Student: A histidine on a strand of the target sits in the middle of this site. The target is 2-amino-4-hydroxy-6-hydroxymethyldihydropteridine pyrophosphokinase from Marinifilaceae: MAKVIFLIGGNLGDREQILKDSANYLEKDIGKVNQCSSIYETEPWGFEHELNFLNQVLAIETKLSPLEVLERTQSIEKIMGRIRKKNRYSERTIDIDILFYDSQIYHSDHLEIPHPRIQERMFALMPMNEILPDLVHPILNKTINELFNECQDKLEVKRFV

The starting design is a 77-residue minibinder: SLREAIREVMESRLREYERRSERAGPGGPIPVTLESDRNGNVGLFLRPTPEQREEAFELIREFREVVRELREERARQ

Backbone model:
Amino acid sequence: MAKVIFLIGGNLGDREQILKDSANYLEKDIGKVNQCSSIYETEPWGFEHELNFLNQVLAIETKLSPLEVLERTQSIEKIMGRIRKKNRYSERTIDIDILFYDSQIYHSDHLEIPHPRIQERMFALMPMNEILPDLVHPILNKTINELFNECQDKLEVKRFV
Amino acid sequence: SLREAIREVMESRLREYERRSERAGPGGPIPVTLESDRNGNVGLFLRPTPEQREEAFELIREFREVVRELREERARQ
């Protein structure tokens, strides 16, 4: 069994329901959700009329390899994109990112684990710090809490009520 | 194919890496595998200890260089 850490996020449509549906798909297709952070809200970039991003971190146990996990997340994103296109009022995208796969490192043209530049993204660090403050980044050799405290990302991230 | 070339070159590089690491110390080589997704894309899977992080970076850099060089070679054809 491996522990995979996901960041799920979206900024269009019914964001809370989209996150809930994503978590349900991940549990069904990949493995049991052991930990789930609060939902966090960040402002979108630009002046487009978009809702703020909602982000949430999940910790899932799986028997799947990193590439199998990637394939399943891509399938889930496509399914959810297709459902929203069928309902033309909800043409939206869910983002499902693999942040960690145990303490292992994977590198290909299509996938990097740990996810690149986590240390620069408060929208990932804040939810991770809530549920996994002692997790050690295998490349940076720092805990999530240390990375959270060092992060210079000025983007405001707040817990979503 | 490009993917087969990447695998072949990297397998040779990893064998040489393993030889050098066994000679260098008691920790041995980083456990490394080459994995292919369903489309045949090749990736490097590493399980380094914290003490082996610089060594892991070197392997990743070498993988990137191999991919880059082989892509450029095929683009000229």
């Amino acid at each position: 069994m491996a522990k995979v850490i996901f960041l799920i996020g979206g900024n269009l449509g019914d964001r809370e329901q989209i996150l809930k549906d994503s978590a349900n798909y991940l549990e069904k297709d990949i493995g049991k959700v052991n930990q789930c952070s609060s939902i966090y809200e960040t402002e979108p970039w630009g002046f487009e009329h978009e809702l703020n991003f909602l982000n949430q971190v999940l910790a899932i146990e799986t028997k799947l390899s990193p590439l199998e996990v990637l394939e399943r997340t891509q399938s889930i994103e496509k399914i959810m994109g297709r459902i929203r296109k069928k309902n033309r009022y909800s043409e939206r995208t869910i983002d499902i990112d693999i942040l960690f796969y145990d303490s292992q490192i994977y590198h290909s043209d299509h996938l990097e684990i740990p996810h690149p530049r986590i240390q620069e993204r408060m929208f990932a660090l804040m939810p991770m710090n809530e549920i996994l403050p002692d997790l050690v980044h295998p490349i940076l050799n720092k805990t999530i809490n240390e990375l959270f405290n060092e992060c210079q990302d000025k983007l405001e991230v707040k817990r979503f009520v | 194919s490009l993917r087969e070339a990447i695998r072949e070159v990297m397998e040779s590089r990893l064998r040489e890496y393993e030889r050098r690491s066994e000679r260098a110390g008691p920790g041995g080589p980083i456990p490394v595998t080459l994995e292919s997704d369903r489309n045949g894309n090749v990736g490097l899977f590493l399980r380094p200890t914290p003490e082996q992080r610089e060594e892991a970076f070197e392997l990743i850099r070498e993988f990137r260089e191999v991919v880059r060089e082989l892509r450029e070679e095929r683009a000229r054809q």

How does it meet that histidine?

Tutor: The histidine is target H107. The binder's second strand pairs with the target strand running from I105 to H107, while its second helix lays I60, F63 and R64 against the histidine. All structures and outcomes here are predictions, with no measured affinity behind them. Each variant changes the running best binder and is compared with it.

Student: What does G43L do?

Tutor: It is expected to hurt. Binder G43, on the second strand, only grazes target Y106, H107 and S108. With leucine there, no reliable complex is predicted. The likely reason is that the strands lie too close to admit a bulky side chain.

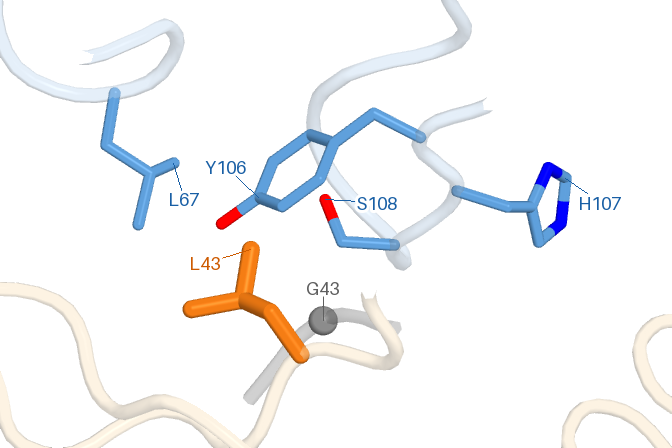
G43L near target Y106, H107 and S108, with the old side chain gray, the new one orange and target residues blue. Only one of the repeated predictions is pictured each time, with dashes for its possible hydrogen bonds; the discussion ignores those that don't recur across predictions.

Student: And F45Y/A56G?

Tutor: This pair is also expected to hurt. Binder F45, on the same strand, rests against target P66, Y101, Q104 and Y106, while A56 in the second helix brushes target I105. The variant has no dependable pose. The added hydroxyl might fit poorly, or glycine might loosen the helix.

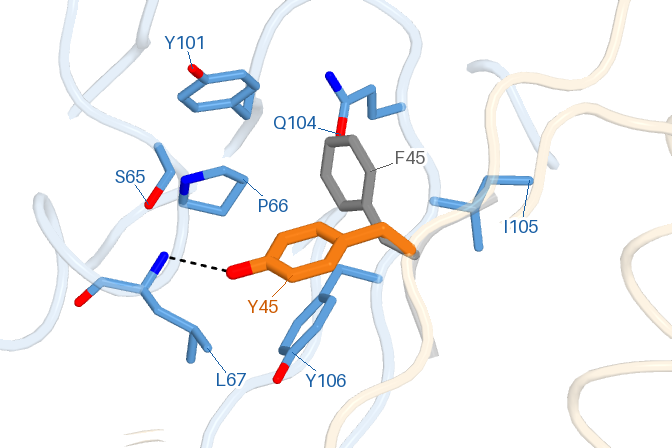
F45Y among target P66, Y101, Q104 and Y106.

Student: How about R47Y/R71F?

Tutor: The prediction is that it hurts. Binder R47, in the loop after the strand, hydrogen-bonds to target Q104, and R71 in the second helix forms a salt bridge with target D109. The variant's placement is uncertain. Phenylalanine cannot make that salt bridge, though either change could be responsible.

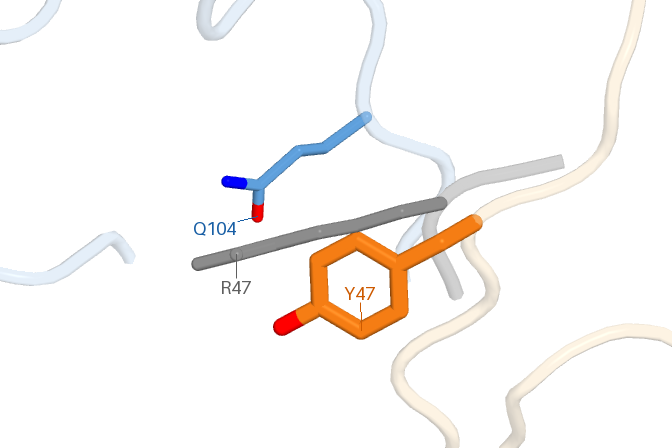
R47Y beside target Q104.

Student: What about E18L/F45L?

Tutor: That is expected to help, and it becomes the running best. Binder position 18, in the first helix, has no lasting target contact before or after. L45 keeps the packing on target Q104 and Y106, with less reach toward P66 and Y101. Binder D37 also comes near the similarly charged target E71. These contacts don't explain the gain. Leucine might fit better at 45 or steady the binder's fold at 18.

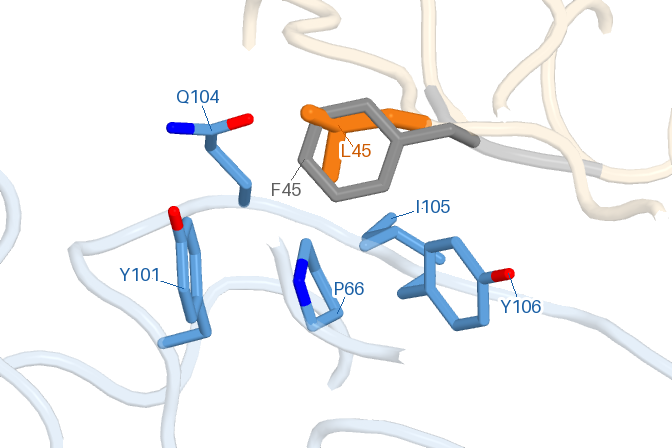
F45L beside target P66, Y101, Q104 and Y106.

Student: What happens with L44F/L46I?

Tutor: Expect it to hurt badly. These binder residues make the strand pairing, with backbone hydrogen bonds from L44 to target H107 and from L46 to target I105, which L46 also leans on. No convincing pose survives. Backbone bonds need accurate alignment, which a larger ring or a branch near the backbone could disturb.

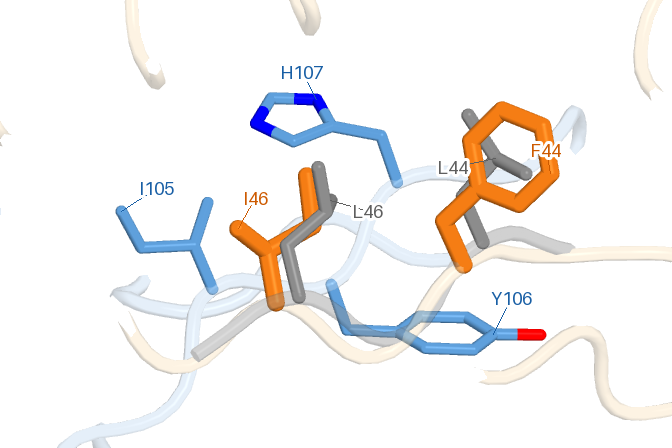
L44F/L46I along target I105, Y106 and H107.

Student: And G43R/R53I?

Tutor: It is expected to hurt a great deal, and the binder again has no reliable placement. Arginine puts bulk where G43 skims the target strand, plausibly crowding it as leucine may have. Isoleucine also replaces the long polar side chain of binder R53, which reaches from the second helix to target I139 and N141. The two effects can't be separated.

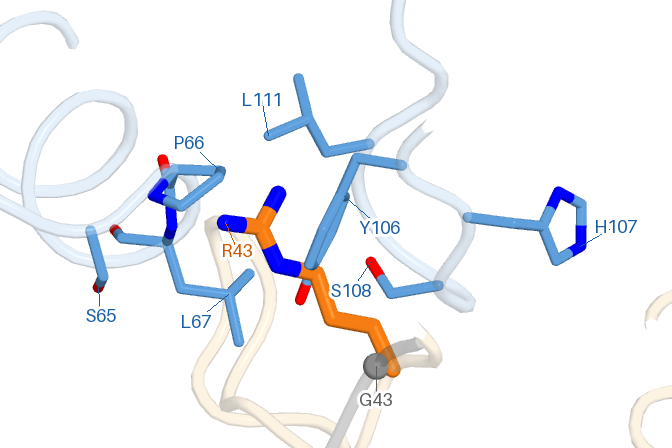
G43R near target L67, Y106, H107 and S108, with the variant laid onto the earlier design's pose.

Student: What does D37H do?

Tutor: On its own, it is expected to hurt severely. Binder D37, on the first strand, touches target L67 and sits near target E71. Removing a repulsion between negative charges sounds attractive, yet the complex becomes uncertain. Perhaps aspartate supports the neighbouring turn, or the ring is too large.

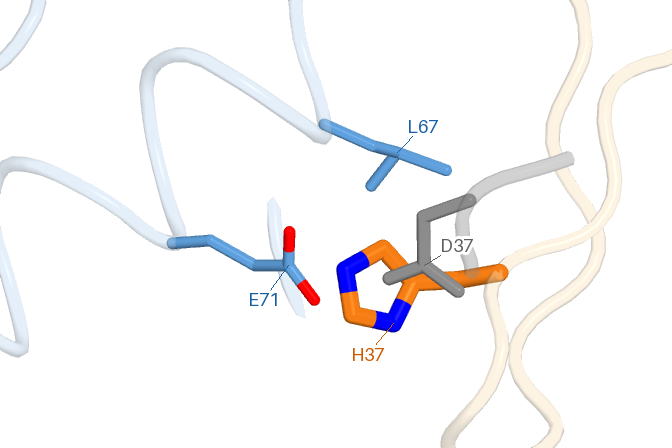
D37H near target L67 and E71.

Student: And R64L?

Tutor: This too is expected to hurt sharply. From the second helix, binder R64 lies against target H107, hydrogen-bonds to it and forms a salt bridge with target E112. Leucine can offer neither polar interaction, and no trustworthy pose emerges. That suggests nonpolar packing is not enough on this side of the histidine.

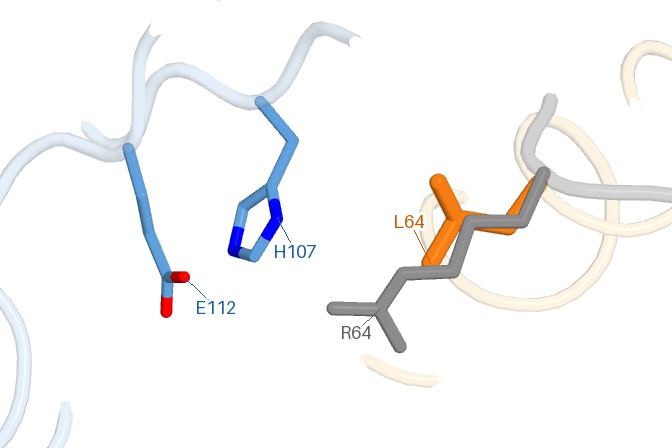
R64L beside target H107 and E112.

Student: How does L45W/F63N fare?

Tutor: It is expected to hurt heavily. Binder L45 sits on target Q104 and Y106, and F63 in the second helix covers target H107 and S108. The variant has no settled binding position. Tryptophan may overfill one spot, while the small, polar asparagine may leave the other uncovered.

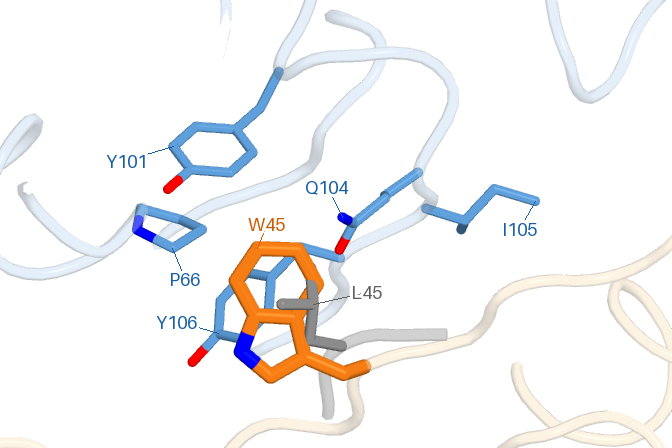
L45W among target P66, Y101, Q104 and Y106.

Student: What about R47S?

Tutor: It is expected to help, so it carries forward. In the running best, binder R47 merely lies against target Q104, without its original hydrogen bond. Serine makes a hydrogen bond there, and its short side chain probably costs less to hold still. The gain comes even though binder R64 loses its salt bridge to target E112, so that bridge appears dispensable.

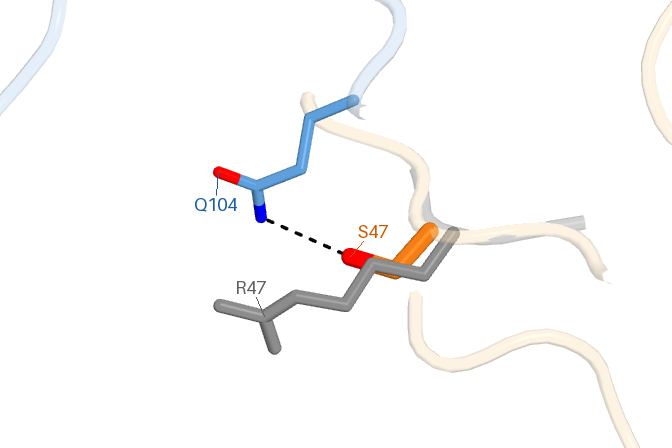
R47S beside target Q104.

Student: And L18E/S47R, which restores two starting residues?

Tutor: Together they are expected to hurt a lot. Binder position 47 trades its hydrogen bond to target Q104 for simple packing, and binder F63 loses touch with target S108. Position 18 still makes no regular contact with the target. The drop is larger than the gain from R47S, hinting that L18 contributes indirectly, perhaps through the binder's fold.

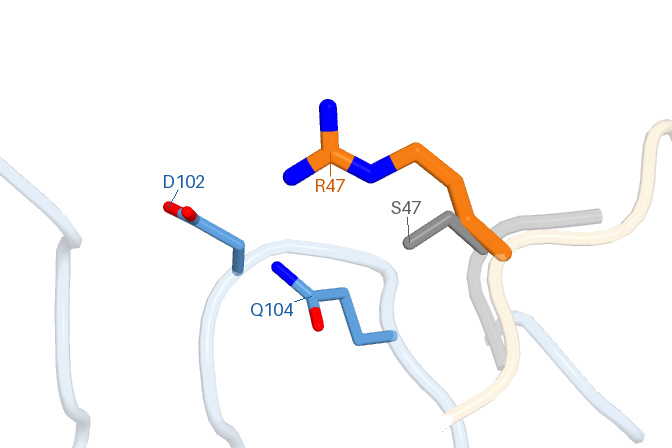
S47R near target D102 and Q104.

Student: What comes of V42P/F57R?

Tutor: This variant is expected to help and becomes the running best. On the binder's second strand, P42 grazes target Y106 and S108 as valine did, and now D109 as well. In the second helix, R57 keeps phenylalanine's packing on target I139 and adds a hydrogen bond to its backbone. Elsewhere, binder E35 gains a backbone hydrogen bond to target Y106, while binder D37 leaves target L67 and binder L45 loses a contact with target P66. Arginine suits a nonpolar side chain beside an available carbonyl, and proline may stiffen the strand, but neither can take sole credit.

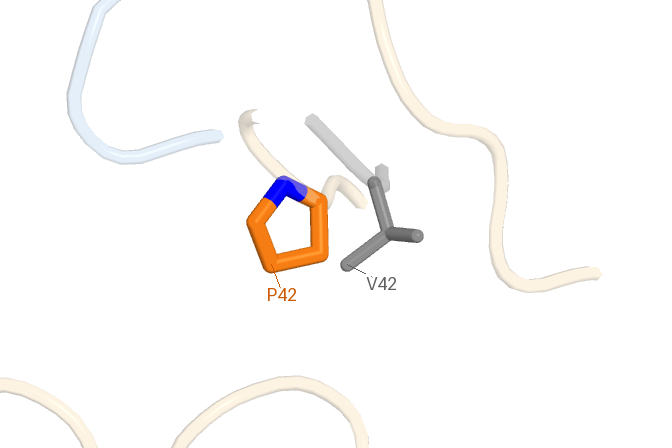
V42P, with no target residue close enough to be drawn.

Student: How about S36A/P48V?

Tutor: The pair is expected to hurt badly. Binder S36, on the first strand, hardly reaches target L67, while P48, in the loop after the second strand, rests on target I105. No reliable pose is predicted. Losing proline's rigidity could relax that loop, though this variant can't assign the blame.

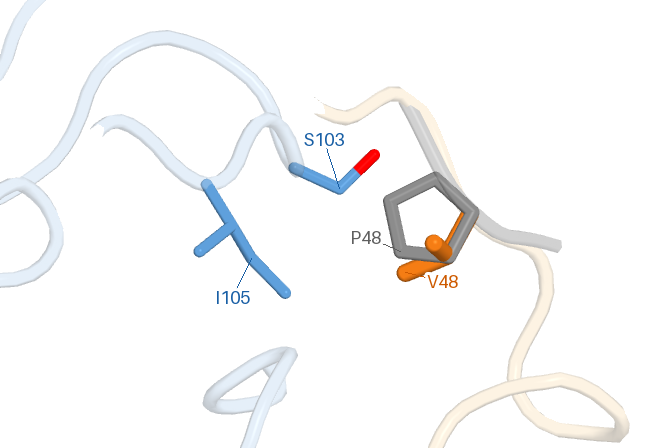
P48V near target S103 and I105.

Student: And L44I/P48V?

Tutor: That is expected to hurt greatly too. Binder I44 keeps the backbone hydrogen bond to target H107 and adds packing against it, and V48 still touches target I105. However, binder S47 loses its hydrogen bond to target Q104. An extra contact, then, does not guarantee a better design.

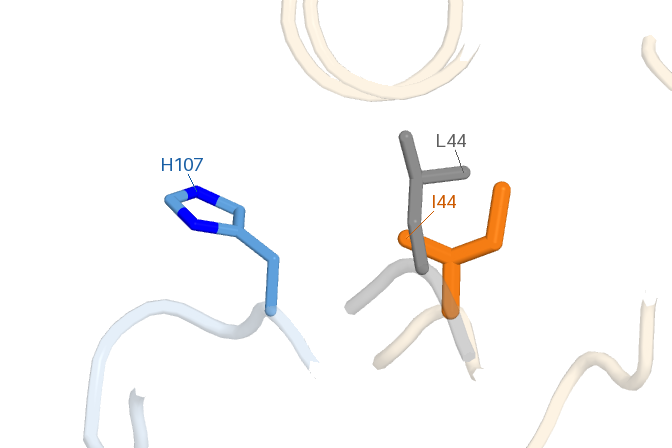
L44I beside target H107.

Student: What does E16G/S36A do?

Tutor: It is expected to hurt considerably. Binder position 16, in the first helix, has no persistent target contact either way, and A36 skims target L67 as serine did. Binder D37 regains L67, but binder E35 and S47 lose their hydrogen bonds to target Y106 and Q104, and binder F63 slips off target S108. Glycine may weaken the helix and shift the interface from a distance.

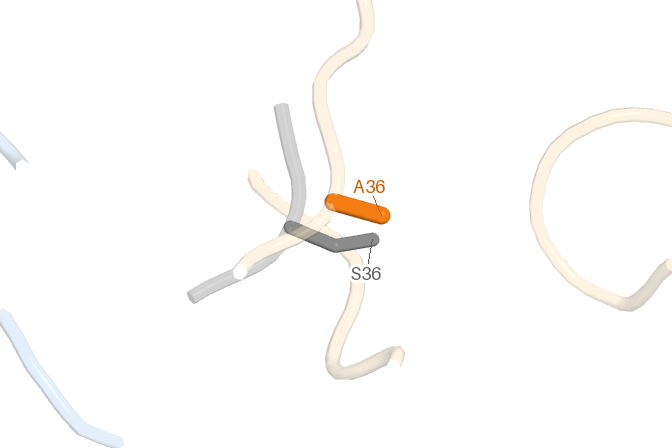
S36A, with no target residue close enough to be drawn.

Student: And S36A alone?

Tutor: It is expected to make little difference, and the running best stays. Either side chain only brushes target L67. This points to E16G as the main problem in the previous pair, although the two changes could interact.

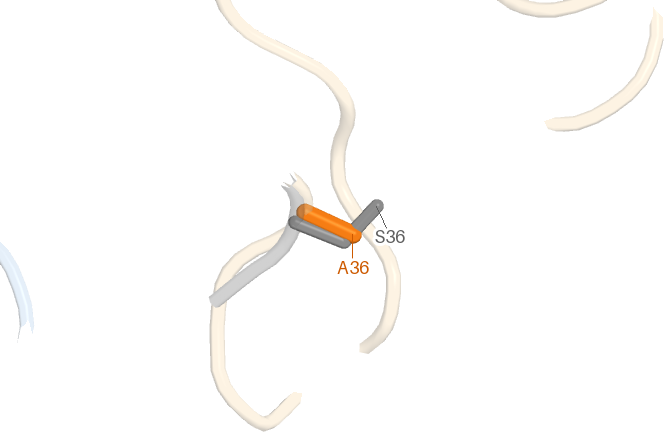
S36A, again with no target residue near enough to be drawn.

Student: What about P48V alone?

Tutor: It is expected to hurt, though less than in either pairing. Valine retains the contact with target I105, but binder S47 again loses its hydrogen bond to target Q104. Proline probably shapes the loop so that its neighbour can make that bond.

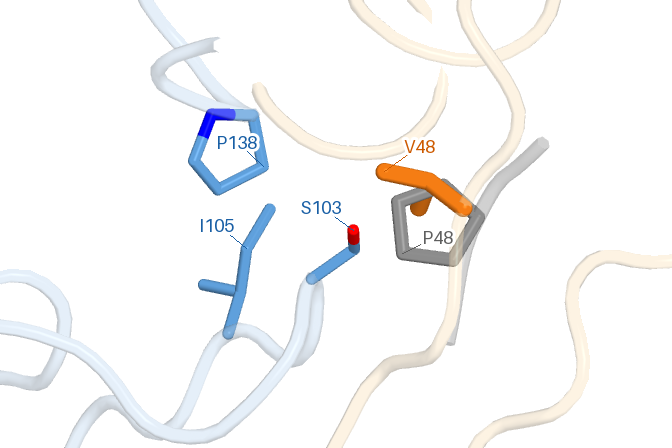
P48V near target S103, I105 and P138.

Student: Which design is best overall?

Tutor: The one carrying E18L/V42P/F45L/R47S/F57R, which has a confident modelled interface and is expected to do far better than the start: SLREAIREVMESRLREYLRRSERAGPGGPIPVTLESDRNGNPGLLLSPTPEQREEARELIREFREVVRELREERARQ

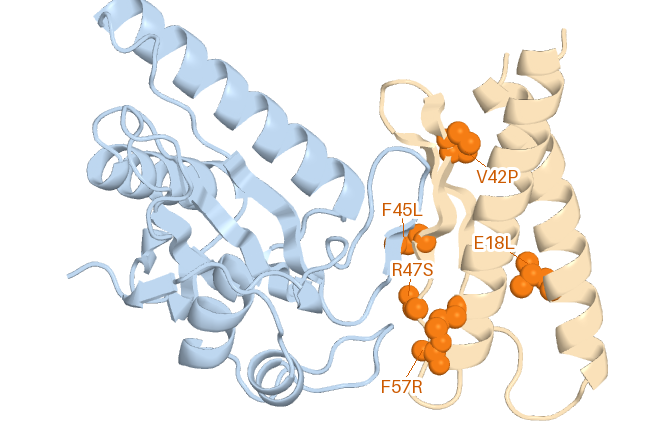
The whole final complex, with the target pale blue, the binder pale orange and side chains that differ from the start as orange spheres.

Student: So what does this target want from a binder?

Tutor: The predictions favor a strand paired closely with target I105 and H107 through binder L46 and L44, with glycine at 43 and a moderately sized nonpolar residue such as leucine at 45. In the following loop, they favor a short polar S47 for target Q104, next to a rigid P48.

On the second helix, the favored design covers target H107 with nonpolar I60 and F63 and hydrogen-bonds to it through R64. Long polar side chains hold the edges: binder R53 meets target P138 and N141, R57 meets target I139, and R71 pairs with target D109. Binder N41 adds a hydrogen bond to target H110, though it was never varied.

The predictions argue against bulk at binder position 43, histidine at 37, leucine at 64 and valine at 48. Less directly, since these came only in pairs, they also discourage larger rings on the pairing strand and glycine in the helices, even away from the target.